Student: The target is a bacterial nucleotidyltransferase domain-containing protein.

Target sequence: MLNGIVEILKKYLDPERIILFGSRTKENFYKNADFDIAVDNKKVDIRKKRKIMEAIEEVAGLYSCDLVFLGSVEKDFRNIILNTGKVIYERGRKG

Starting nanobody, numbered sequentially along the chain: EVQLVESGGGLVQAGGSLRLSCVASGISVRTSILAWYRQPPGNERDWVATIHKSLIAYADSVKGRFTVSRDNAKNTLYLQMNSLEPEDTATYYCWDYFTDIWGQGTLVTVSS

Structure prediction before any mutation:
């Protein structure tokens, strides 16, 4: 499931990093909680975002996924996400 | 269908306190990324605070004076403002990151 989301985000956004944050970065009792996923891109237009979210929904099953664009959140909140989240994909400089 | 409605603004003297509410419909305050912004007269909107689940961030100008909280049962976001200063005079807006929906705002006036 996360691998499918990562491949979708790579296809549409070519991000430098994909970060999992919120409840899914820690061991917790609520495994059915939503995924909070961040990419270091700026927000895209609404039509492109809709296409991405539709593709994610097809691989996410019963889980919902929230997508955050770190280039479009306030600096202090962005830093909290970066400091508490888990990098689940990082584009290699060699790639 | 998504709507944010602010209330609780008014006239208050410097040093006073005021609590703003933002009632949400069509989204969940428990799981969304919500923010307070303010627009001083004749100026641009300034970021005040953001809340997402247990993550909260505040602008430096309000740290220690303002507190964001939620009541999930009422689907309401709050901004508790203490030790108010004339510079806090602004229209206060709540905003949802995922839908990019703004409330209509509530005016706070702090007199010296």
């Amino acid at each position: 499931m996360l691998n499918g989301i990562v491949e979708i985000l790579k296809k549409y956004l070519d991000p430098e990093r994909i970060i999992l944050f919120g409840s899914r970065t820690k061991e917790n009792f609520y495994k059915n909680a939503d995924f909070d996923i961040a990419v270091d891109n700026k927000k895209v237009d609404i039509r492109k975002k809709r296409k991405i979210m539709e593709a994610i929904e097809e691989v996410a099953g019963l889980y919902s996924c929230d997508l955050v664009f770190l280039g479009s959140v306030e600096k202090d909140f962005r830093n909290i996400i970066l400091n508490t989240g888990k990098v689940i994909y990082e584009r290699g400089r060699k790639g | 269908e998504v709507q944010l409605v602010e209330s609780g603004g008014g006239l208050v003297q410097a040093g006073g306190s005021l609590r703003l509410s933002c009632v949400a419909s069509g989204i969940s305050v428990r799981t969304s990324i919500l923010a307070w912004y303010r627009q001083p007269p004749g100026n641009e909107r300034d970021w005040v605070a953001t809340i997402h689940k247990s993550l909260i961030a505040y602008a430096d100008s309000v740290k220690g004076r303002f507190t964001v909280s939620r009541d999930n049962a009422k689907n309401t976001l709050y901004l508790q403002m203490n030790s108010l200063e004339p510079e806090d005079t602004a229209t206060y807006y709540c905003w949802d990151y995922f839908t990019d929906i703004w409330g209509q705002g509530t005016l706070v006036t702090v007199s010296s």

All structures and binding outcomes here are computed predictions, not laboratory measurements.

What happens when the binder's isoleucine 56 goes to leucine and tyrosine 97 to leucine?

Tutor: The variant is predicted to bind more weakly, and it has no reliable pose. In the parent, Ile56 only grazes the target's Ile80, while Tyr97 in CDR3 rests against target Lys43, Val68 and Val73 and hydrogen-bonds to the backbone of Phe69. Leucine's side chain cannot make that bond, which may matter, but the two replacements are not separated. The starting design remains the parent.

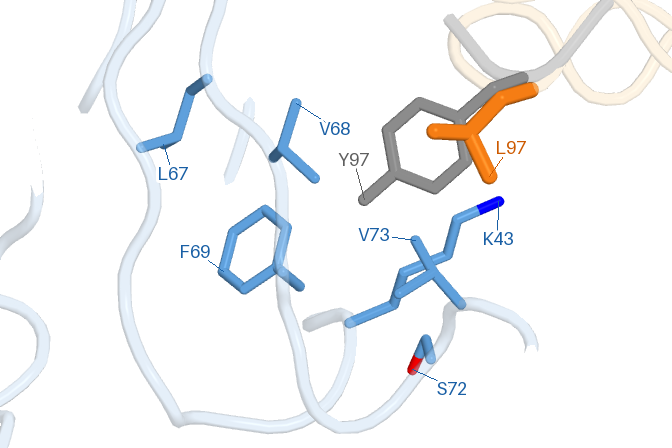
Tyrosine 97 to leucine, laid onto the parent's pose near target Lys43, Val68, Phe69 and Val73, with the old side chain gray, the new one orange and target residues blue. Here and below, any dashes link polar atoms that lie close in one sampled model; the description keeps to bonds found in a majority of the models.

Student: What about threonine 31 to valine with isoleucine 33 to arginine, both in CDR1?

Tutor: That gives a poorer predicted binder, with an uncertain placement, so neither is kept. Thr31 has no lasting target contact, but Ile33 lies against the target's Phe77. A long, charged arginine may suit that hydrophobic spot badly, though the valine could also contribute.

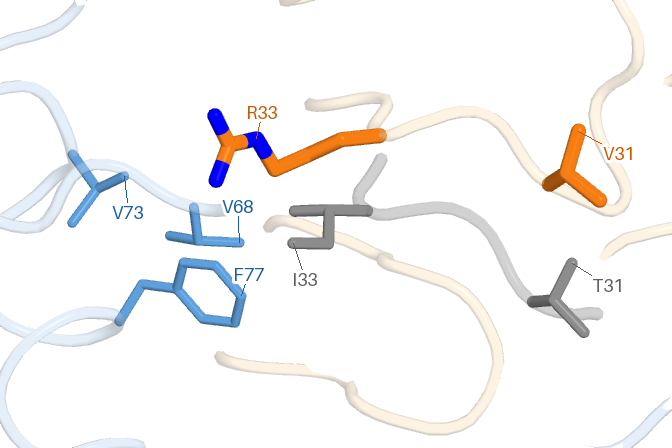
Isoleucine 33 to arginine and threonine 31 to valine, with target Val68, Val73 and Phe77.

Student: And serine 54 to aspartate with tyrosine 97 to asparagine?

Tutor: This pair is predicted to bind more tightly and becomes the parent. Position 54 in CDR2 makes no steady contact either way. Asn97 trades the tyrosine's contacts for a backbone hydrogen bond with target Lys43 and a hydrogen bond to the backbone of target Ser72.

Elsewhere, the binder's Ile33 moves from target Phe77 to Val68, Tyr37 leans on target Glu74, and Lys53 gains a salt bridge to target Asp34. The binder's His52 loses its hydrogen bond to target Asp36, and Phe98 leaves target Asp66. A smaller polar residue at 97 may let the loops settle differently, but the gain belongs to the pair.

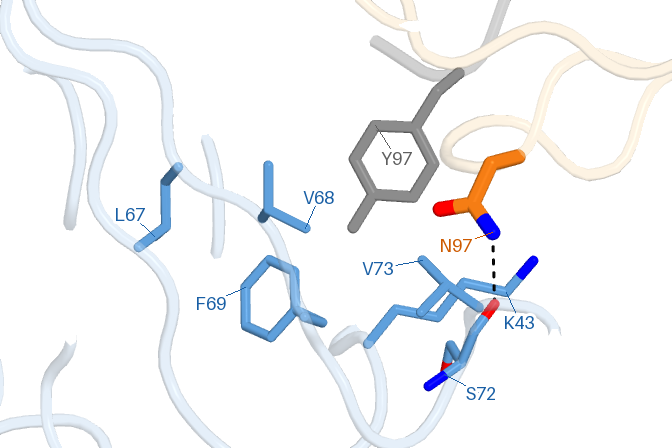
Tyrosine 97 to asparagine, with target Lys43, Val68, Phe69, Ser72 and Val73.

Student: How do leucine 55 to tyrosine and alanine 57 to glutamine fare?

Tutor: Predicted binding is much weaker, with no dependable pose, and the parent stays. In CDR2, Leu55 sits against the target's Phe21 and Phe77, and Ala57 against its Asp76 and Phe77. Both replacements add bulk and polarity around the same ring, so crowding is plausible.

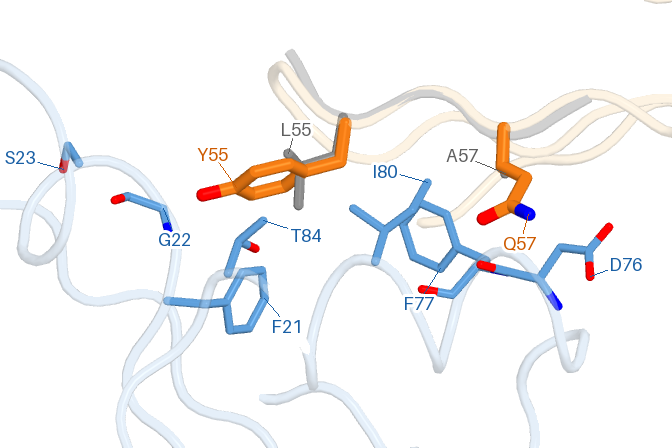
Leucine 55 to tyrosine and alanine 57 to glutamine, laid onto the parent's pose near target Phe21, Asp76, Phe77 and Ile80.

Student: Next, threonine 50 to glutamate with phenylalanine 98 to leucine?

Tutor: The result is a poorer predicted binder and is set aside. Thr50 hydrogen-bonds to target Glu74 and touches Phe77. Glu50 still touches that ring and bonds to the Glu74 backbone, but it presses one negative residue against another. Leu98 keeps the phenylalanine's contacts with target Ile46 and Lys49, while the binder's Tyr37 stops packing against Glu74. Charge repulsion is a possible cause.

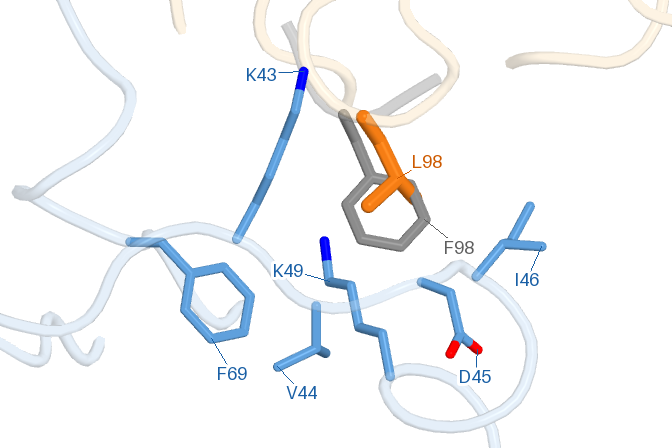
Phenylalanine 98 to leucine, with target Lys43, Ile46, Lys49 and Phe69.

Student: What follows from tyrosine 58 to arginine and aspartate 100 to isoleucine?

Tutor: The variant is predicted to bind far more weakly, and no clear pose emerges, so both are dropped. The binder's Tyr58 merely brushes target Asp76, and its Asp100 brushes target Lys43. Such light contacts do not explain so large a loss.

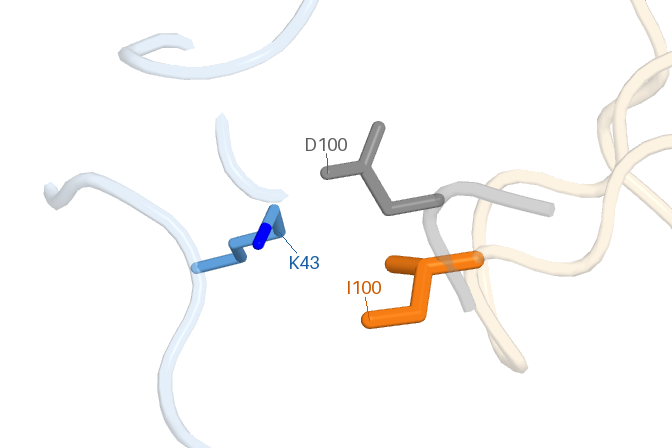
Aspartate 100 to isoleucine, with target Lys43.

Student: What does phenylalanine 98 to leucine do alone?

Tutor: Predicted binding is about the same, and the parent keeps Phe98. Leucine again covers target Ile46 and Lys49, so an aromatic ring seems unnecessary there. The binder's Tyr37 also loses its packing on target Glu74 again, at no evident cost. That points to Glu50 as the likely problem in the earlier pair.

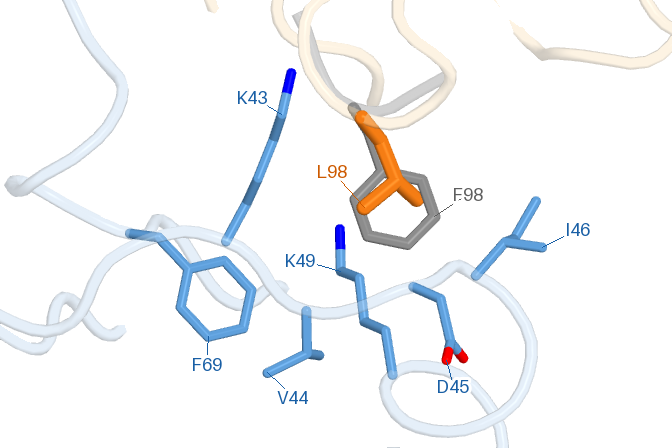
Phenylalanine 98 to leucine, with target Lys43, Ile46, Lys49 and Phe69.

Student: And histidine 52 to phenylalanine?

Tutor: It makes a better predicted binder, which becomes the parent. His52 in CDR2 touches the target's Phe21 and Phe77. Phe52 keeps both and also reaches target Asp36, Asp66 and Val68. The larger, less polar ring probably fills the space among these residues more completely. The binder's Arg30 also gains a salt bridge to target Asp34, while Tyr37 gives up its packing on target Glu74.

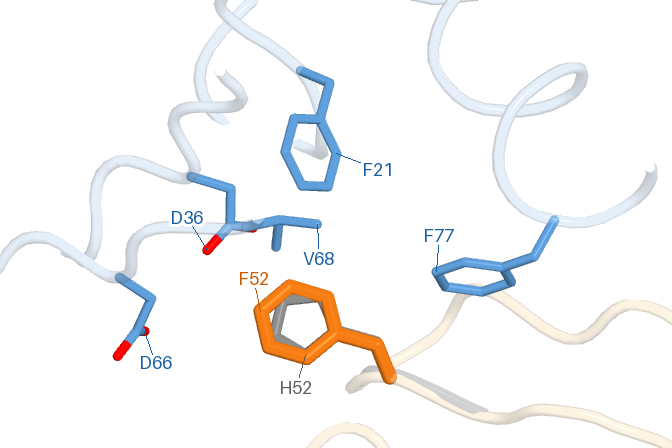
Histidine 52 to phenylalanine, with target Phe21, Asp36, Asp66, Val68 and Phe77.

Student: What about lysine 53 to glutamate with phenylalanine 98 to tryptophan?

Tutor: This step is predicted to bind much more weakly, without a trustworthy pose, and is not kept. The parent's Lys53 forms salt bridges with target Asp34, Asp36 and Asp66, and glutamate would put a negative charge in that acidic cluster. Tryptophan might also be too large where Phe98 meets target Lys43, Ile46 and Lys49. Charge reversal is the more obvious suspect, but it is not isolated.

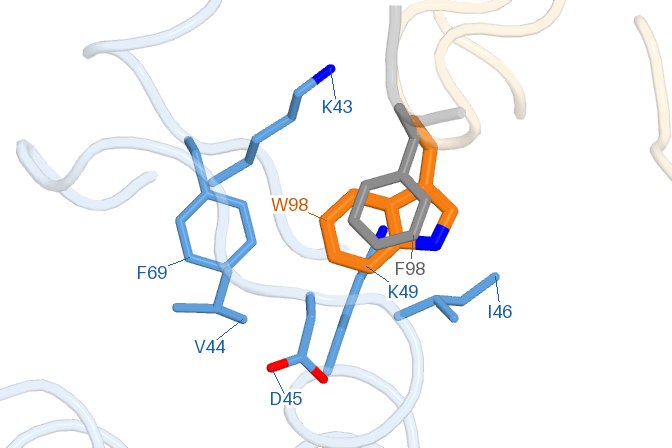
Phenylalanine 98 to tryptophan, with target Lys43, Ile46, Lys49 and Phe69.

Student: How about threonine 50 to proline and tyrosine 58 to asparagine?

Tutor: Together they give a far poorer predicted binder with no settled placement, so the parent stands. Proline lacks the hydroxyl that Thr50 can offer target Glu74, and it may distort the backbone beside the contact with target Phe77. Tyr58 hardly meets target Asp76, though replacing it could affect the binder's own structure.

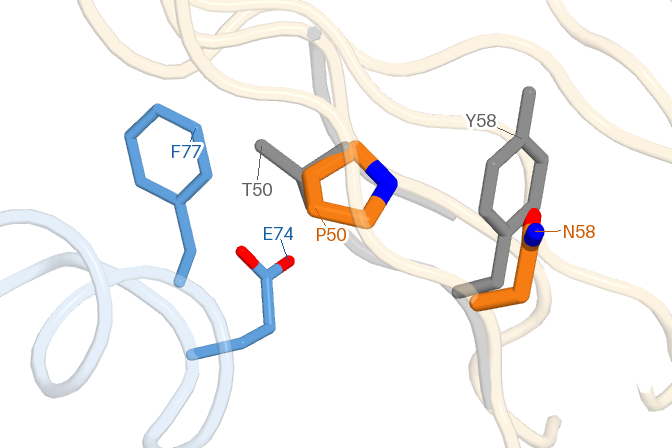
Threonine 50 to proline and tyrosine 58 to asparagine, laid onto the parent's pose near target Glu74 and Phe77.

Student: And asparagine 97 to arginine?

Tutor: Predicted binding becomes far weaker and the pose uncertain, so Asn97 stays. The asparagine hydrogen-bonds with target Lys43 and Ser72. Arginine is much longer and would bring a positive charge near that lysine, so both size and charge may count against it.

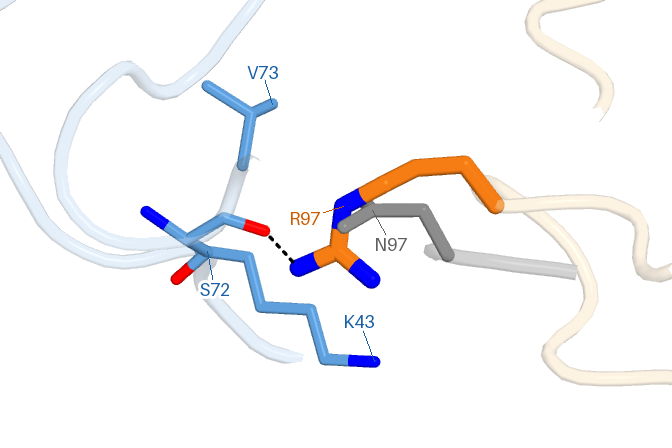
Asparagine 97 to arginine, with target Lys43, Ser72 and Val73.

Student: What comes of threonine 31 to aspartate with alanine 57 to threonine?

Tutor: The pair is predicted to bind much more weakly and is discarded, with no reliable pose to inspect. Thr31 just reaches target Asp66, which could repel an aspartate. Threonine at 57 adds a branch where alanine fits against target Asp76 and Phe77. Either could be responsible.

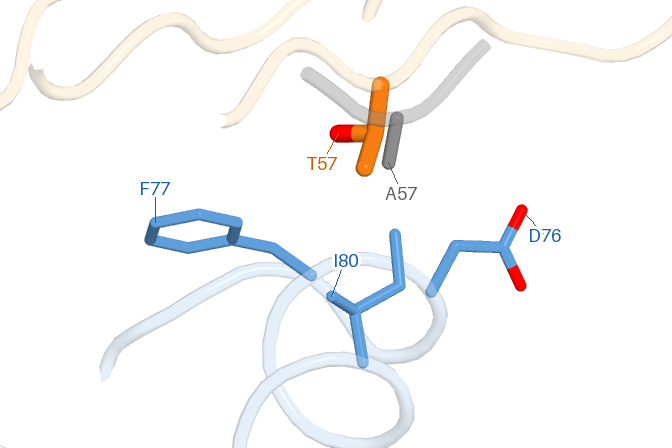
Alanine 57 to threonine, with target Asp76, Phe77 and Ile80.

Student: And alanine 57 to valine by itself?

Tutor: It is a far poorer predicted binder, so alanine stays. Val57 keeps the contacts with target Asp76 and Phe77 and adds Ile80. However, the binder loses the salt bridge from Arg30 to target Asp34 and the hydrogen bond from Tyr37 to target Glu74. Even a modest increase in bulk here seems to push other parts of the interface out of place.

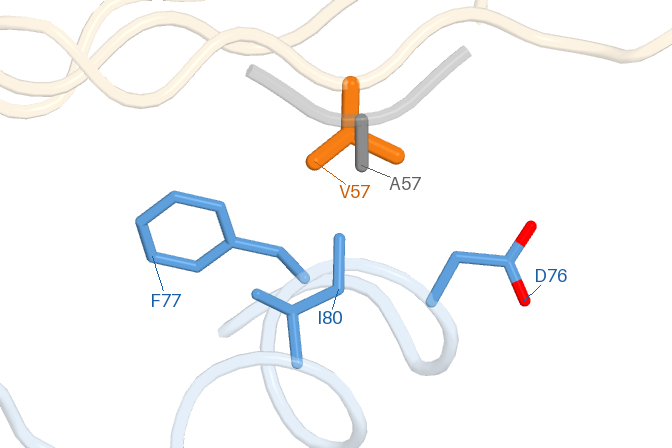
Alanine 57 to valine, with target Asp76, Phe77 and Ile80.

Student: What about phenylalanine 52 to lysine with alanine 57 to tryptophan?

Tutor: The variant is predicted to bind far more weakly, and the parent is retained. Lys52 exchanges the ring's packing for salt bridges to target Asp34, Asp36 and Asp66. Trp57 leaves target Asp76 and lies against Phe21, Phe77 and Ile80.

The pose shifts. The binder's Ile33 moves from target Val68 to Asp66, Trp47 meets target Phe77, and Asp46 comes near the like-charged target Glu74. The polar links from binder Arg30 and Tyr37 are lost too. The new salt bridges apparently cannot offset the lost ring, the bulk at 57, or both.

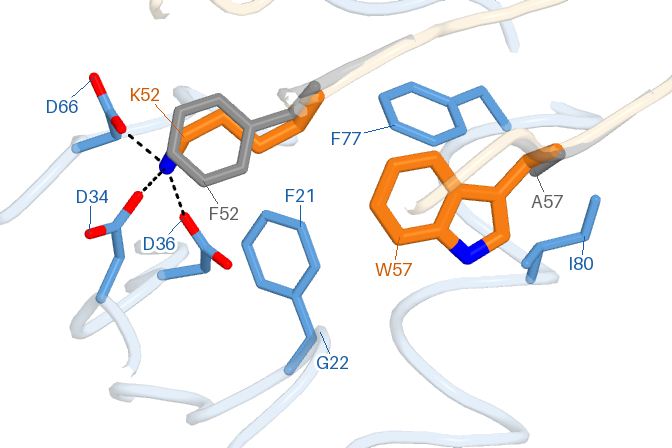
Phenylalanine 52 to lysine and alanine 57 to tryptophan, with the old binder laid onto the new pose near target Phe21, Asp34, Asp36, Asp66, Phe77 and Ile80.

Student: How does tryptophan 95 to phenylalanine do?

Tutor: Predicted binding is essentially unchanged, and Trp95 is retained. This CDR3 residue only skims target Glu74, and phenylalanine makes no steady contact, so the position seems to contribute little directly.

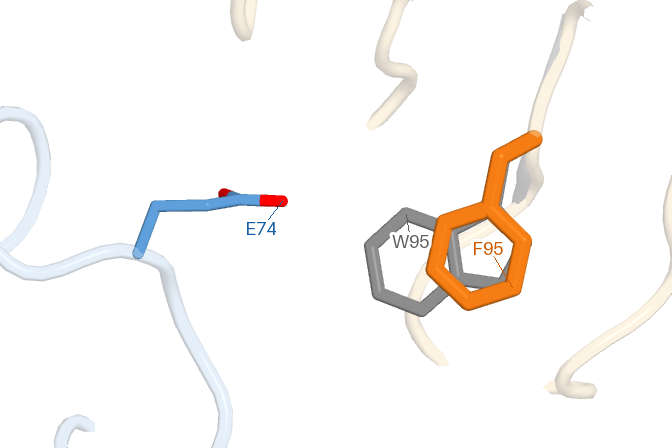
Tryptophan 95 to phenylalanine, with target Glu74.

Student: And threonine 31 to histidine with leucine 55 to isoleucine?

Tutor: This variant is predicted to bind more tightly and becomes the parent. Where Thr31 scarcely reaches target Asp66, His31 packs against it and forms a hydrogen bond. Ile55 keeps leucine's contacts with target Phe21 and Phe77 and adds Ile80. A hydrogen-bond donor suits the aspartate, and a differently branched side chain may fit the hydrophobic patch better, but their shares are unknown.

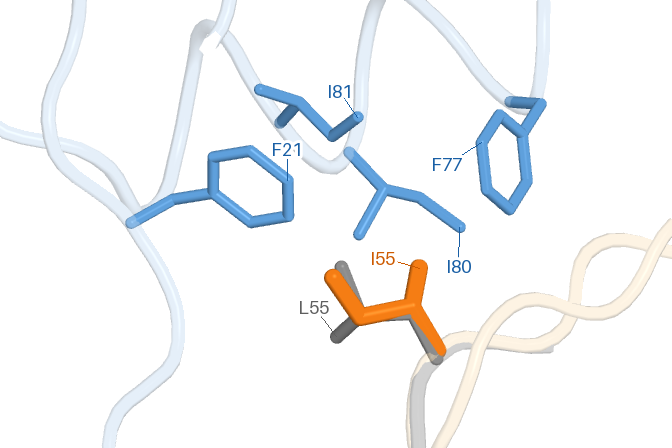
Leucine 55 to isoleucine, with target Phe21, Phe77, Ile80 and Ile81.

Student: Which design is best overall?

Tutor: That last one, carrying His31, Phe52, Asp54, Ile55 and Asn97. It is a far better predicted binder than the start, with moderate confidence in its modelled interface.

Final sequence: EVQLVESGGGLVQAGGSLRLSCVASGISVRHSILAWYRQPPGNERDWVATIFKDIIAYADSVKGRFTVSRDNAKNTLYLQMNSLEPEDTATYYCWDNFTDIWGQGTLVTVSS

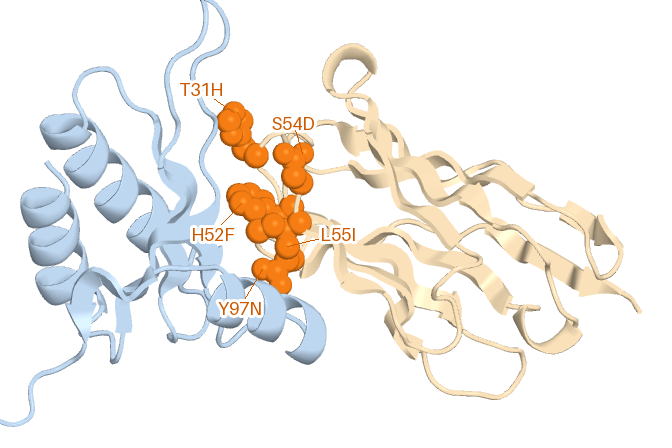
The whole final complex, with the target pale blue, the binder pale orange and the side chains that differ from the start as orange spheres.

Student: So what does this target want from a binder?

Tutor: The predictions favor close hydrophobic packing on the target's Phe21, Val68, Phe77 and Ile80, supplied by the binder's Phe52, Ile55 and Ile33. Position 57 does best as a tiny alanine. The target's acidic Asp34, Asp36 and Asp66 suit a positive Lys53, with His31 as a hydrogen-bond partner for Asp66.

Target Glu74 takes hydrogen bonds from the binder's Thr50 and framework Tyr37, while framework Trp47 rests on target Glu74 and Asp76. In CDR3, the predictions favor a compact, polar Asn97 by target Lys43 and Ser72, and either phenylalanine or leucine at 98 against target Ile46 and Lys49.

The clearest things to avoid are extra bulk at binder position 57 and arginine at 97. Negative charge at 31, 50 or 53, facing the target's acidic residues, also looks unfavorable, though that evidence comes from paired replacements.